Student: The target is a cupin domain-containing protein from Halobacteria: MDGITVTTQAELEEPDRTVDVSRQVVFETEDTIMIQSRVAGGVTTRWHHNGDRHVYGYVVKGHAILEYGPTGDASIDLDAGDFVYVPPQTIRRVVNPTDEDWTIVISFIGSGPPAVSVDGPQSEVE

The starting nanobody, numbered sequentially along its chain, is: EVQLVESGGGVVQPGGSLRLSCAASGFIFSLNRMYWYRQAAGIERELIASISKDGSTYYVDSVKGRFTISRDNSENTMYLQMNSLRAEDTGLYYCAAIPKRPTPGSGVAHPYWGQGTLVTVSS

Structure prediction before any mutation:
């Protein structure tokens, strides 16, 4: 990117109702991937982690619960207007218990894959 | 430090009404989404309604049109108005909140629950 660059919300509103989770890349630079993510109502995502990247998020609309912890029983609410930080290697999943979309803007800072699916709340032991 | 105390349960005939209250303390009530769950005997707790900090509501289909969730942020209290009660509404009703921060010393956060208030709908 060679200067000040804008991506408008209208450029990101291409809904695909056949998918439970959509992710649209807003910006990508050497160490940063910024996306807007949508989780449909009634959806629970797969368990995943963010590798070596730090995650900084802002909830644009809706409500979701972030489930995490070694047994999957820890929870944090994520409502519109909330800011969230997720440290590296945090296994989590998103639960949208409502019938409306949950939309969050996320920046992944660091290197490597930004999302890695795993089988459960406790990853395989090294 | 966090306390959620339900009240207003009782015995009522089918078609009757009850109003439940949840008094909250130990956290900033006005910044939290609040939840009602119910648990019938031998069944896992189920979410039945929630209300956002700004008053937006969600209901499961089995209670839509019969139950109304509300909150009074000045009194740190959430309510559930239950109308047209049915036998299948019998159960223990819990209010809940999910924290915004980890529990000190553990690095994780768990939902807070009240003790529950019993609703019995019987003829």
């Amino acid at each position: 990117m060679d200067g000040i660059t804008v991506t408008t919300q209208a450029e990101l509103e291409e809904p695909d109702r056949t998918v439970d989770v959509s992710r649209q890349v807003v910006f990508e630079t050497e160490d940063t991937i910024m996306i807007q993510s949508r989780v449909a109502g009634g959806v629970t995502t797969r368990w995943h982690h963010n590798g070596d990247r730090h995650v900084y998020g802002y909830v644009v609309k809706g409500h979701a619960i972030l489930e995490y912890g070694p047994t999957g029983d820890a929870s944090i609410d994520l409502d519109a207007g909330d800011f969230v930080y997720v440290p590296p290697q945090t296994i989590r999943r998103v639960v949208n218990p409502t019938d409306e979309d949950w939309t969050i803007v996320i920046s992944f800072i660091g290197s490597g894959p930004p999302a890695v699916s795993v089988d459960g709340p406790q990853s395989e032991v090294e | 430090e966090v306390q959620l105390v339900e009240s207003g349960g009782g015995v009522v005939q089918p078609g009757g009404s009850l109003r439940l209250s949840c008094a909250a303390s130990g956290f900033i009530f006005s910044l939290n989404r609040m939840y009602w769950y119910r648990q019938a005997a031998g069944i896992e707790r189920e979410l039945i309604a929630s209300i956002s900090k700004d008053g937006s509501t969600y209901y499961v289909d089995s209670v839509k049109g019969r139950f109304t969730i509300s909150r009074d942020n000045s009194e740190n209290t959430m309510y559930l108005q239950m109308n047209s009660l049915r036998a299948e509404d019998t159960g223990l009703y819990y209010c809940a909140a999910i924290p915004k921060r980890p529990t000190p010393g553990s690095g994780v956060a768990h939902p807070y629950w009240g003790q529950g208030t019993l609703v019995t709908v019987s003829s």

All structures here are modelled, and their binding effects are predicted rather than measured.

Does the nanobody mutant R101F/G107I/A109F send binding up or down, or leave it flat?

Tutor: Down, by prediction. In the parent's CDR3, R101 and G107 only graze the target, while A109 packs against target I76 and makes backbone hydrogen bonds to target Y68 and S75. The mutant has no reliable pose. Added bulk may disturb that backbone pairing, but no single substitution can be blamed.

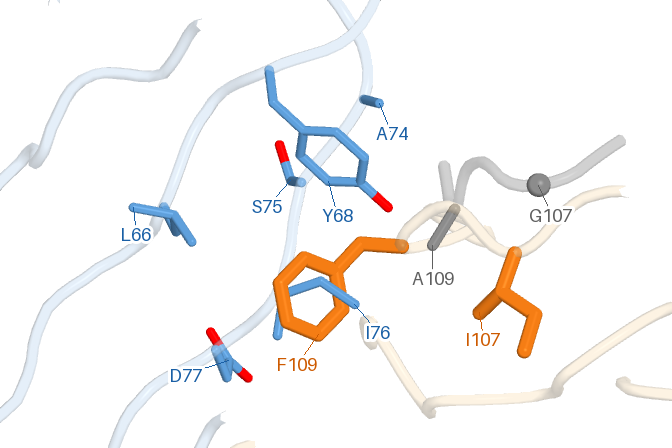
A109F and G107I on the parent's pose near target Y68, S75 and I76, with old side chains gray, new ones orange and target residues blue. In every panel, a dashed line is a polar contact in that particular model; the text goes by what most predictions agree on, which may be fewer bonds.

Student: Is R33N/Y58T/I98V enhancing, neutral or detrimental?

Tutor: Detrimental to predicted affinity. The parent's R33 in CDR1 forms a salt bridge with target D79, its Y58 in CDR2 lies against target P97 and T98, and its I98 in CDR3 covers target I65 and S75 through D77. Shorter side chains may not reach these partners, though the mutant's placement is uncertain.

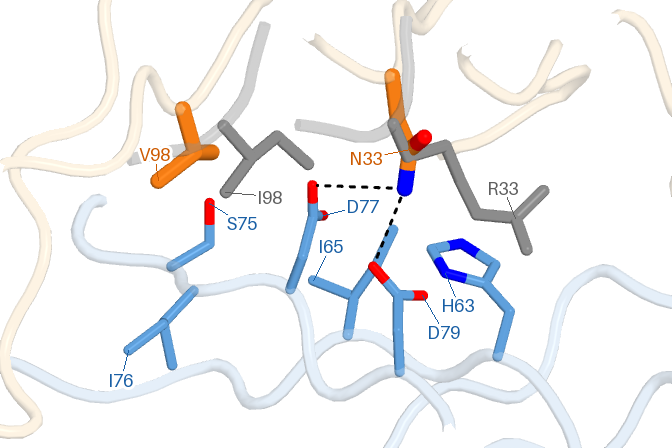
I98V and R33N beside target H63, I65, D77 and D79.

Student: Does K53Y/I98L retain less affinity than the parent?

Tutor: Yes, it is predicted to retain less. K53 in CDR2 only brushes target A80, whereas the nanobody's I98 is well seated on the target's strands. Leucine branches differently and might fit there less well, but with two substitutions and no dependable pose, that is conjecture.

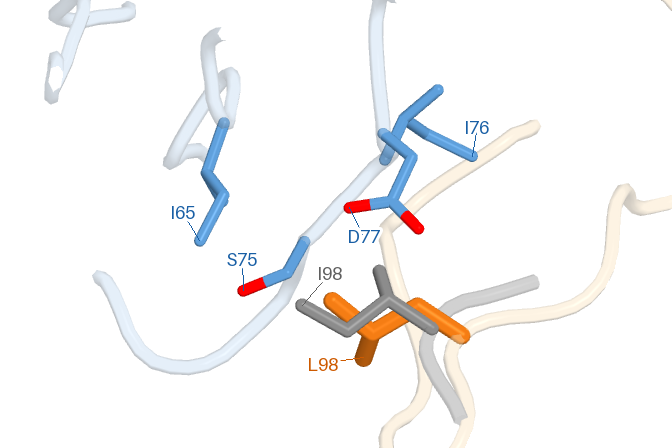
I98L on the parent's pose, with target I65, S75, I76 and D77.

Student: What is the verdict on V108L: tighter, looser or the same?

Tutor: Tighter in the model, and it becomes the parent. Valine at this CDR3 position contacts target Y68, and leucine also reaches target P70 and A74. The longer hydrophobic side chain probably buries more surface, outweighing a lost contact between nanobody Y35 and target I65.

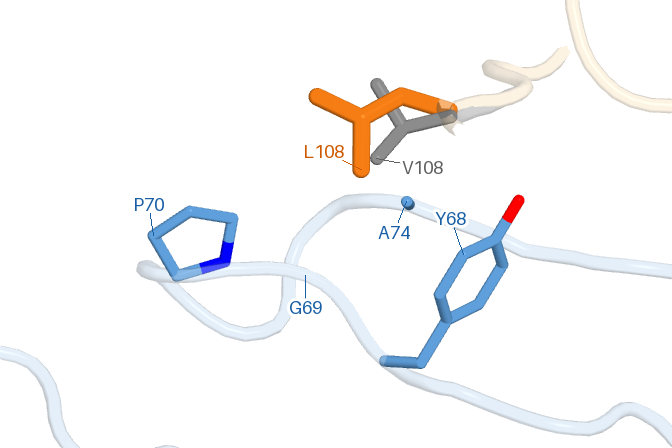
V108L beside target Y68, G69, P70 and A74.

Student: Can K100H/P102L out-bind this parent?

Tutor: No, it is predicted to fall far short. In CDR3, K100 forms salt bridges with target D79 and D82 and hydrogen-bonds to the backbone of target D77, while P102 skims target Y68 and I76. No convincing pose emerges. A mostly uncharged histidine may suit that acidic patch poorly, and removing proline may loosen the loop.

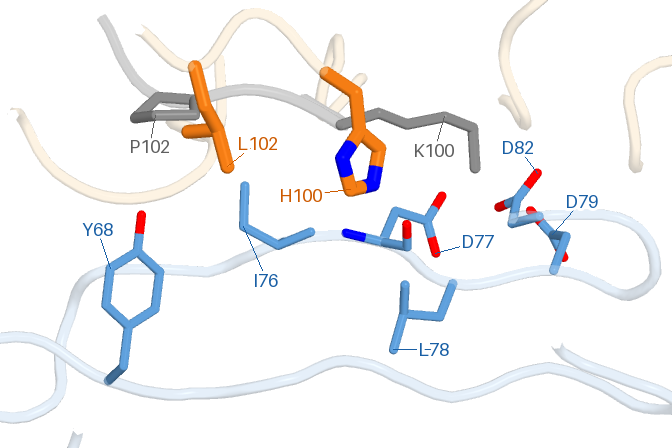
K100H and P102L on the parent's pose near target Y68, I76, D79 and D82.

Student: Is binding preserved in T57A/Y58F/H110Y?

Tutor: Preserved and improved, by prediction, so all three carry forward. Nanobody position 57 has no steady contact either way. F58 gives up tyrosine's hydrogen bond to the backbone of target P97 but rests against P97, T98 and D99. In CDR3, Y110 loses histidine's hydrogen bond to target D73 while still covering D73 and A74. Aromatic packing may repay the lost bonds, though the contributions cannot be separated.

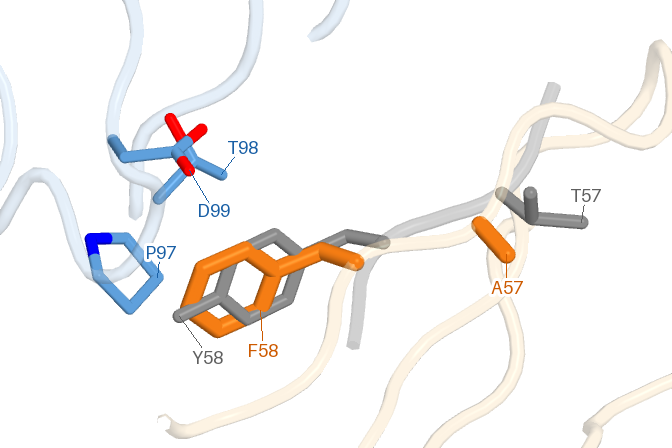
Y58F and T57A with target P97, T98 and D99.

Student: Up, down or flat for F58Y/P111K?

Tutor: Predicted binding goes up, making this the parent. The restored Y58 packs only against target T98. In CDR3, P111 lies against target S75, whereas K111 merely grazes target I65 and S75. These sparser contacts do not explain the gain.

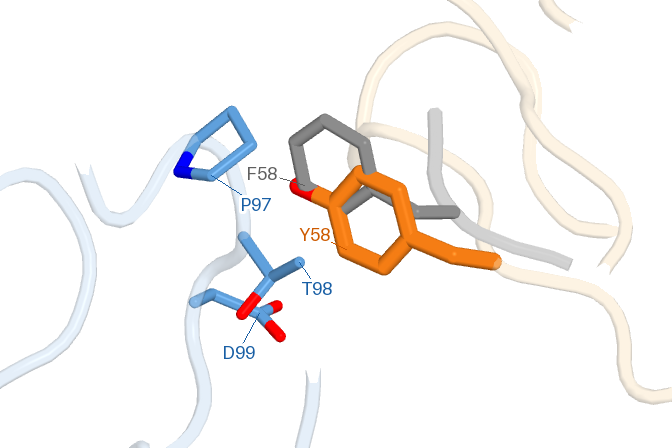
F58Y beside target P97, T98 and D99.

Student: How would you classify Y110D/K111I?

Tutor: Strongly detrimental in the prediction, with no trustworthy pose. The parent's Y110 lies over target D73 and A74. Aspartate removes that ring and would bring a negative charge near target D73, so repulsion is plausible. Replacing the nanobody's K111 may matter too, despite its faint contacts.

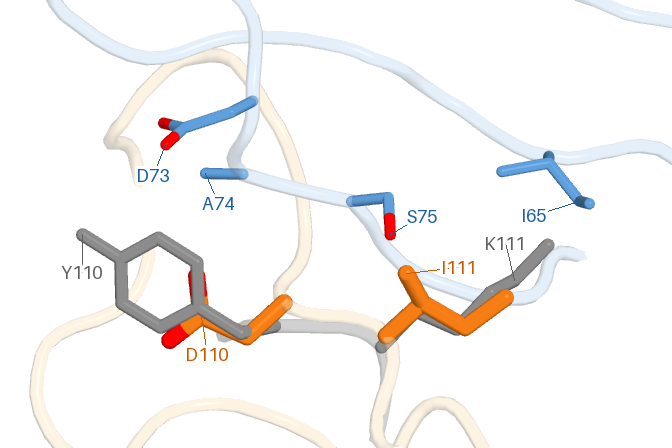
Y110D and K111I on the parent's pose near target I65, D73, A74 and S75.

Student: Does Y58I/L108Y/A109V hold less affinity than the parent?

Tutor: Yes, far less is expected. Locally it looks sound: I58 adds target H63, Y108 adds target G69 and P70, and V109 keeps the backbone hydrogen bonds. Elsewhere, though, nanobody Y35 loses its packing with target H63, nanobody I98 leaves target I65, and nanobody K53 loses a salt bridge to target D82. The new side chains may shift the binder, gaining edge contacts at the center's expense.

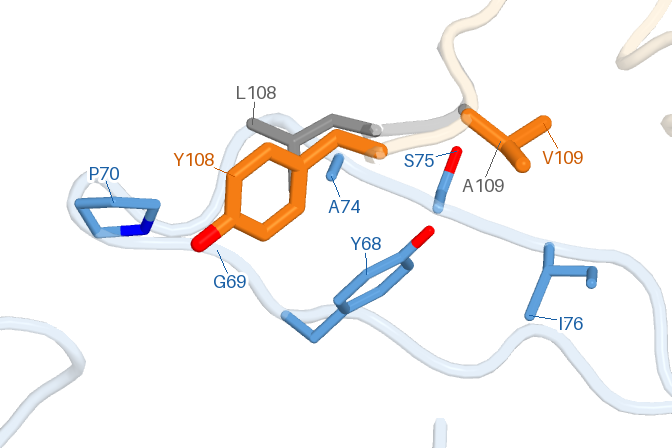
L108Y and A109V beside target Y68, P70, A74 and S75.

Student: Tighter, looser or the same with K53H?

Tutor: About the same in the model, so the parent stays. Its K53 pairs with target D82, while histidine makes no lasting contact. That salt bridge apparently adds little, as is common for charge pairs exposed to water.

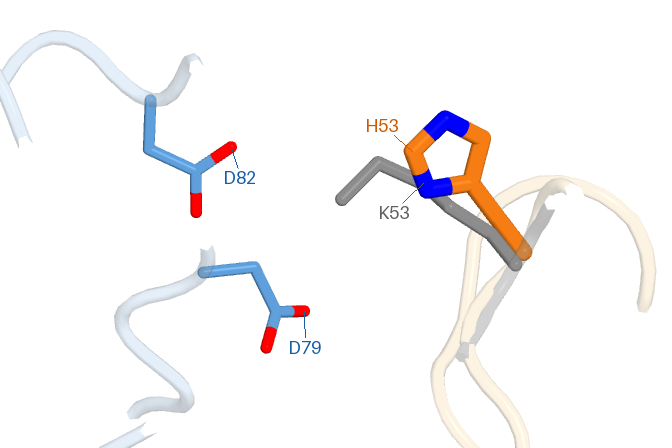
K53H with target D79 and D82.

Student: Can R33K/Y58K out-bind the parent?

Tutor: No, predicted binding falls far short, and the pose is unresolved. The parent's R33 hydrogen-bonds to target H63, packs against H63 and D77, and pairs with D79. Lysine keeps the charge but lacks arginine's flat, multiply hydrogen-bonding head, so charge alone may not suffice. Y58K also removes the ring resting on target T98.

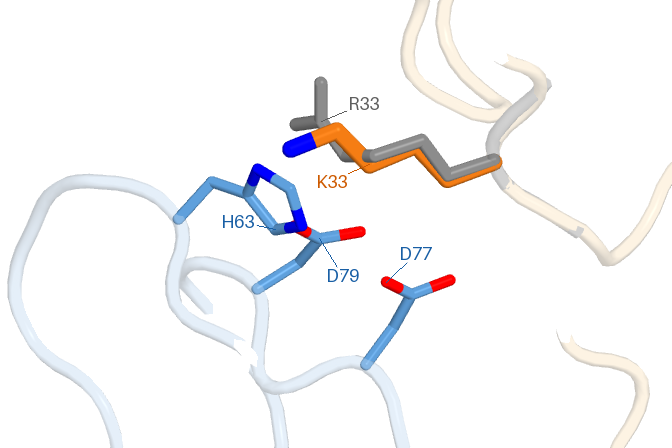
R33K on the parent's pose near target H63, D77 and D79.

Student: Does Y35L preserve binding?

Tutor: No, predicted binding is greatly reduced. Y35 in CDR1 hydrogen-bonds to target H63 and D77 and packs against both, as well as target I65. The mutant cannot be placed with confidence. This lone substitution shows that the position matters, probably because leucine supplies neither the hydroxyl nor the ring for this partly polar surface.

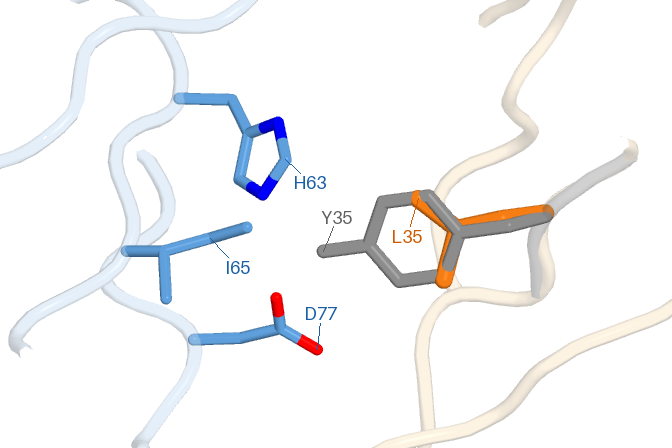
Y35L on the parent's pose near target H63, I65 and D77.

Student: Does I98R/L108V/K111P move binding up, down or neither?

Tutor: Down, as computed. R98 keeps isoleucine's partners and adds a hydrogen bond to target S75 and a salt bridge to target D77. V108 still meets target Y68 and A74, and P111 makes only glancing contact. Nanobody Y58 and K100 gain polar contacts, although its Y35 stops packing against target H63. The contacts do not readily explain the decline. Burying arginine may be costly, and the other two substitutions reverse changes from improved mutants.

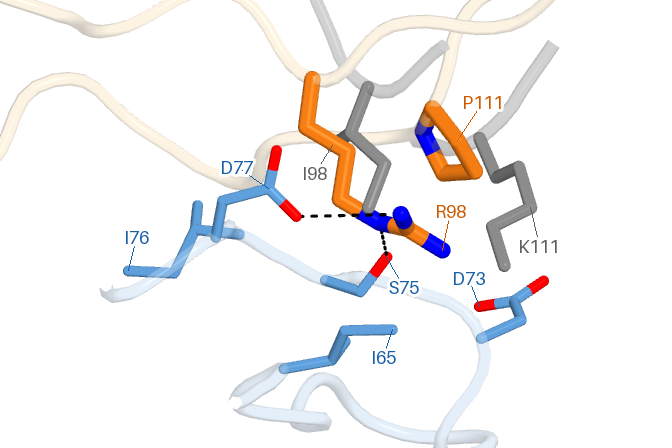
I98R and K111P beside target I65, D73, S75 and D77.

Student: Is Y58F/L108V/K111R enhancing, neutral or detrimental?

Tutor: Highly detrimental, the model suggests, and it finds no secure pose. The parent's Y58 touches target T98, its L108 meets target Y68 and A74, and its K111 hardly engages. Both F58 and V108 appear in earlier parents, so R111 or the combination may be responsible, but the cause is unclear.

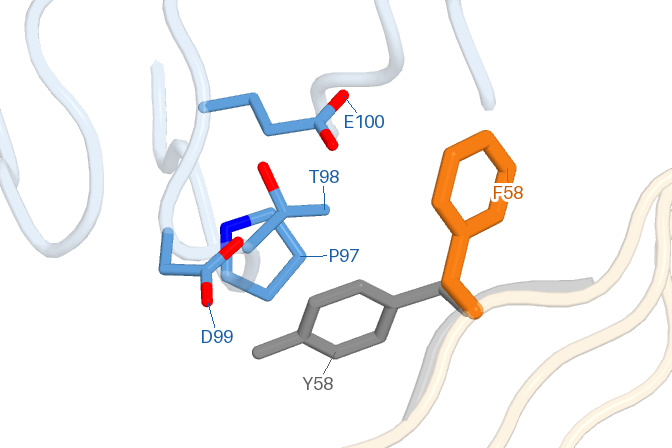
Y58F on the parent's pose near target P97, T98, D99 and E100.

Student: Does R33K/L108E retain less affinity?

Tutor: Yes, much less by prediction, with no settled pose. It replaces both the arginine that engages target H63, D77 and D79 and the leucine against target Y68 and A74. Glutamate probably suits that nonpolar contact badly. Both mutants containing R33K fare poorly, though neither isolates it.

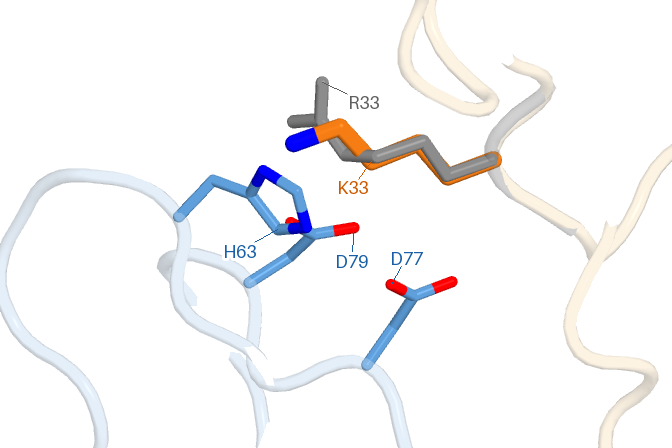
R33K overlaid on the parent's pose beside target H63, D77 and D79.

Student: What is your verdict on I98F?

Tutor: Much looser predicted binding. The parent's I98 fits against target I65, S75, I76 and D77, and the phenylalanine mutant has no credible placement. Since nothing else changes, being hydrophobic seems insufficient here. The ring is probably too large for the space.

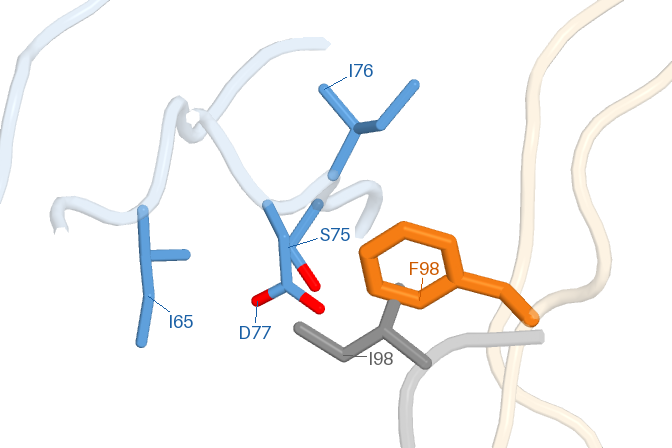
I98F beside target I65, S75, I76 and D77.

Student: Can Y58S/A109K out-bind the parent?

Tutor: No, it is expected to fall far short. K109 keeps the backbone hydrogen bonds to target Y68 and S75 and adds packing with target I76, while S58 scarcely reaches target T98, where tyrosine rests. Losing the ring or confining a charge beside target I76 could each be costly.

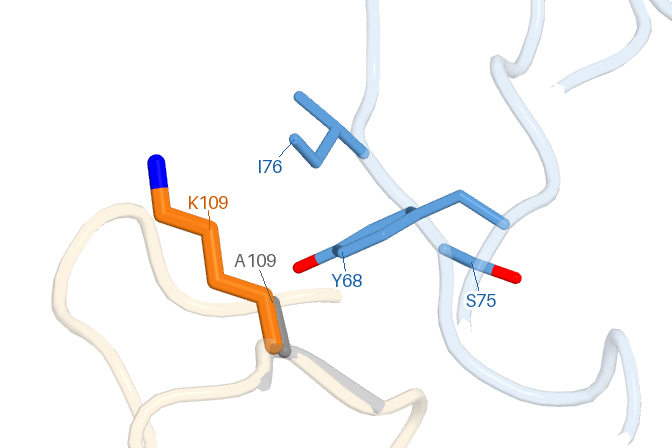
A109K beside target Y68, S75 and I76.

Student: Which design ranks highest overall?

Tutor: The parent produced by F58Y/P111K, which differs from the start by T57A/V108L/H110Y/P111K. Its predicted binding is far better than the start's, and its interface is modelled with moderate confidence. Its sequence is: EVQLVESGGGVVQPGGSLRLSCAASGFIFSLNRMYWYRQAAGIERELIASISKDGSAYYVDSVKGRFTISRDNSENTMYLQMNSLRAEDTGLYYCAAIPKRPTPGSGLAYKYWGQGTLVTVSS

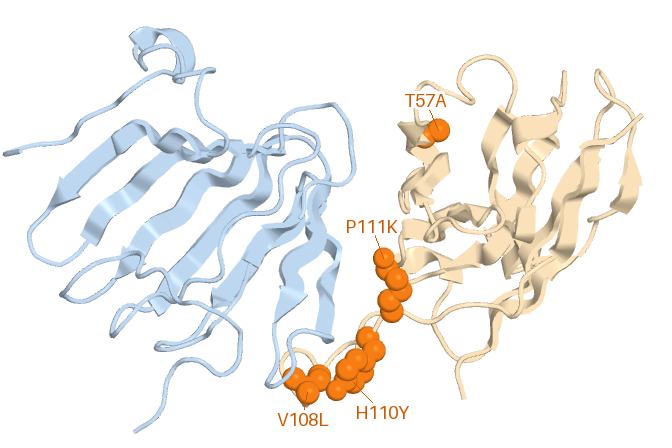
The whole final complex, with the target pale blue, the nanobody pale orange and side chains that differ from the start as orange spheres.

Student: What does this target want from a binder?

Tutor: The predictions favor a center of nanobody R33, Y35 and I98 against the target strands bearing H63, I65, S75 through D77, and D79. That means arginine for charge and hydrogen bonding, tyrosine for its ring and hydroxyl, and isoleucine for compact packing. Single substitutions support Y35 and I98, while the case for R33 rests on combinations.

In CDR3, they favor leucine at 108 against target Y68 and A74, a small alanine at 109 with its backbone bonded to target Y68 and S75, and an aromatic ring at 110 over target D73 and A74. The better designs also keep a nanobody ring at 58 near target T98, and lysine at 100. The best carries A57 and K111, though neither has a clear contact role.

The predictions argue against trimming the binder's Y35, putting a ring at 98, enlarging 109, or placing acids at 108 and 110, with the cautions on 108 through 110 inferred from combined substitutions. Extra contacts alone do not ensure better predicted binding, particularly when central packing is lost.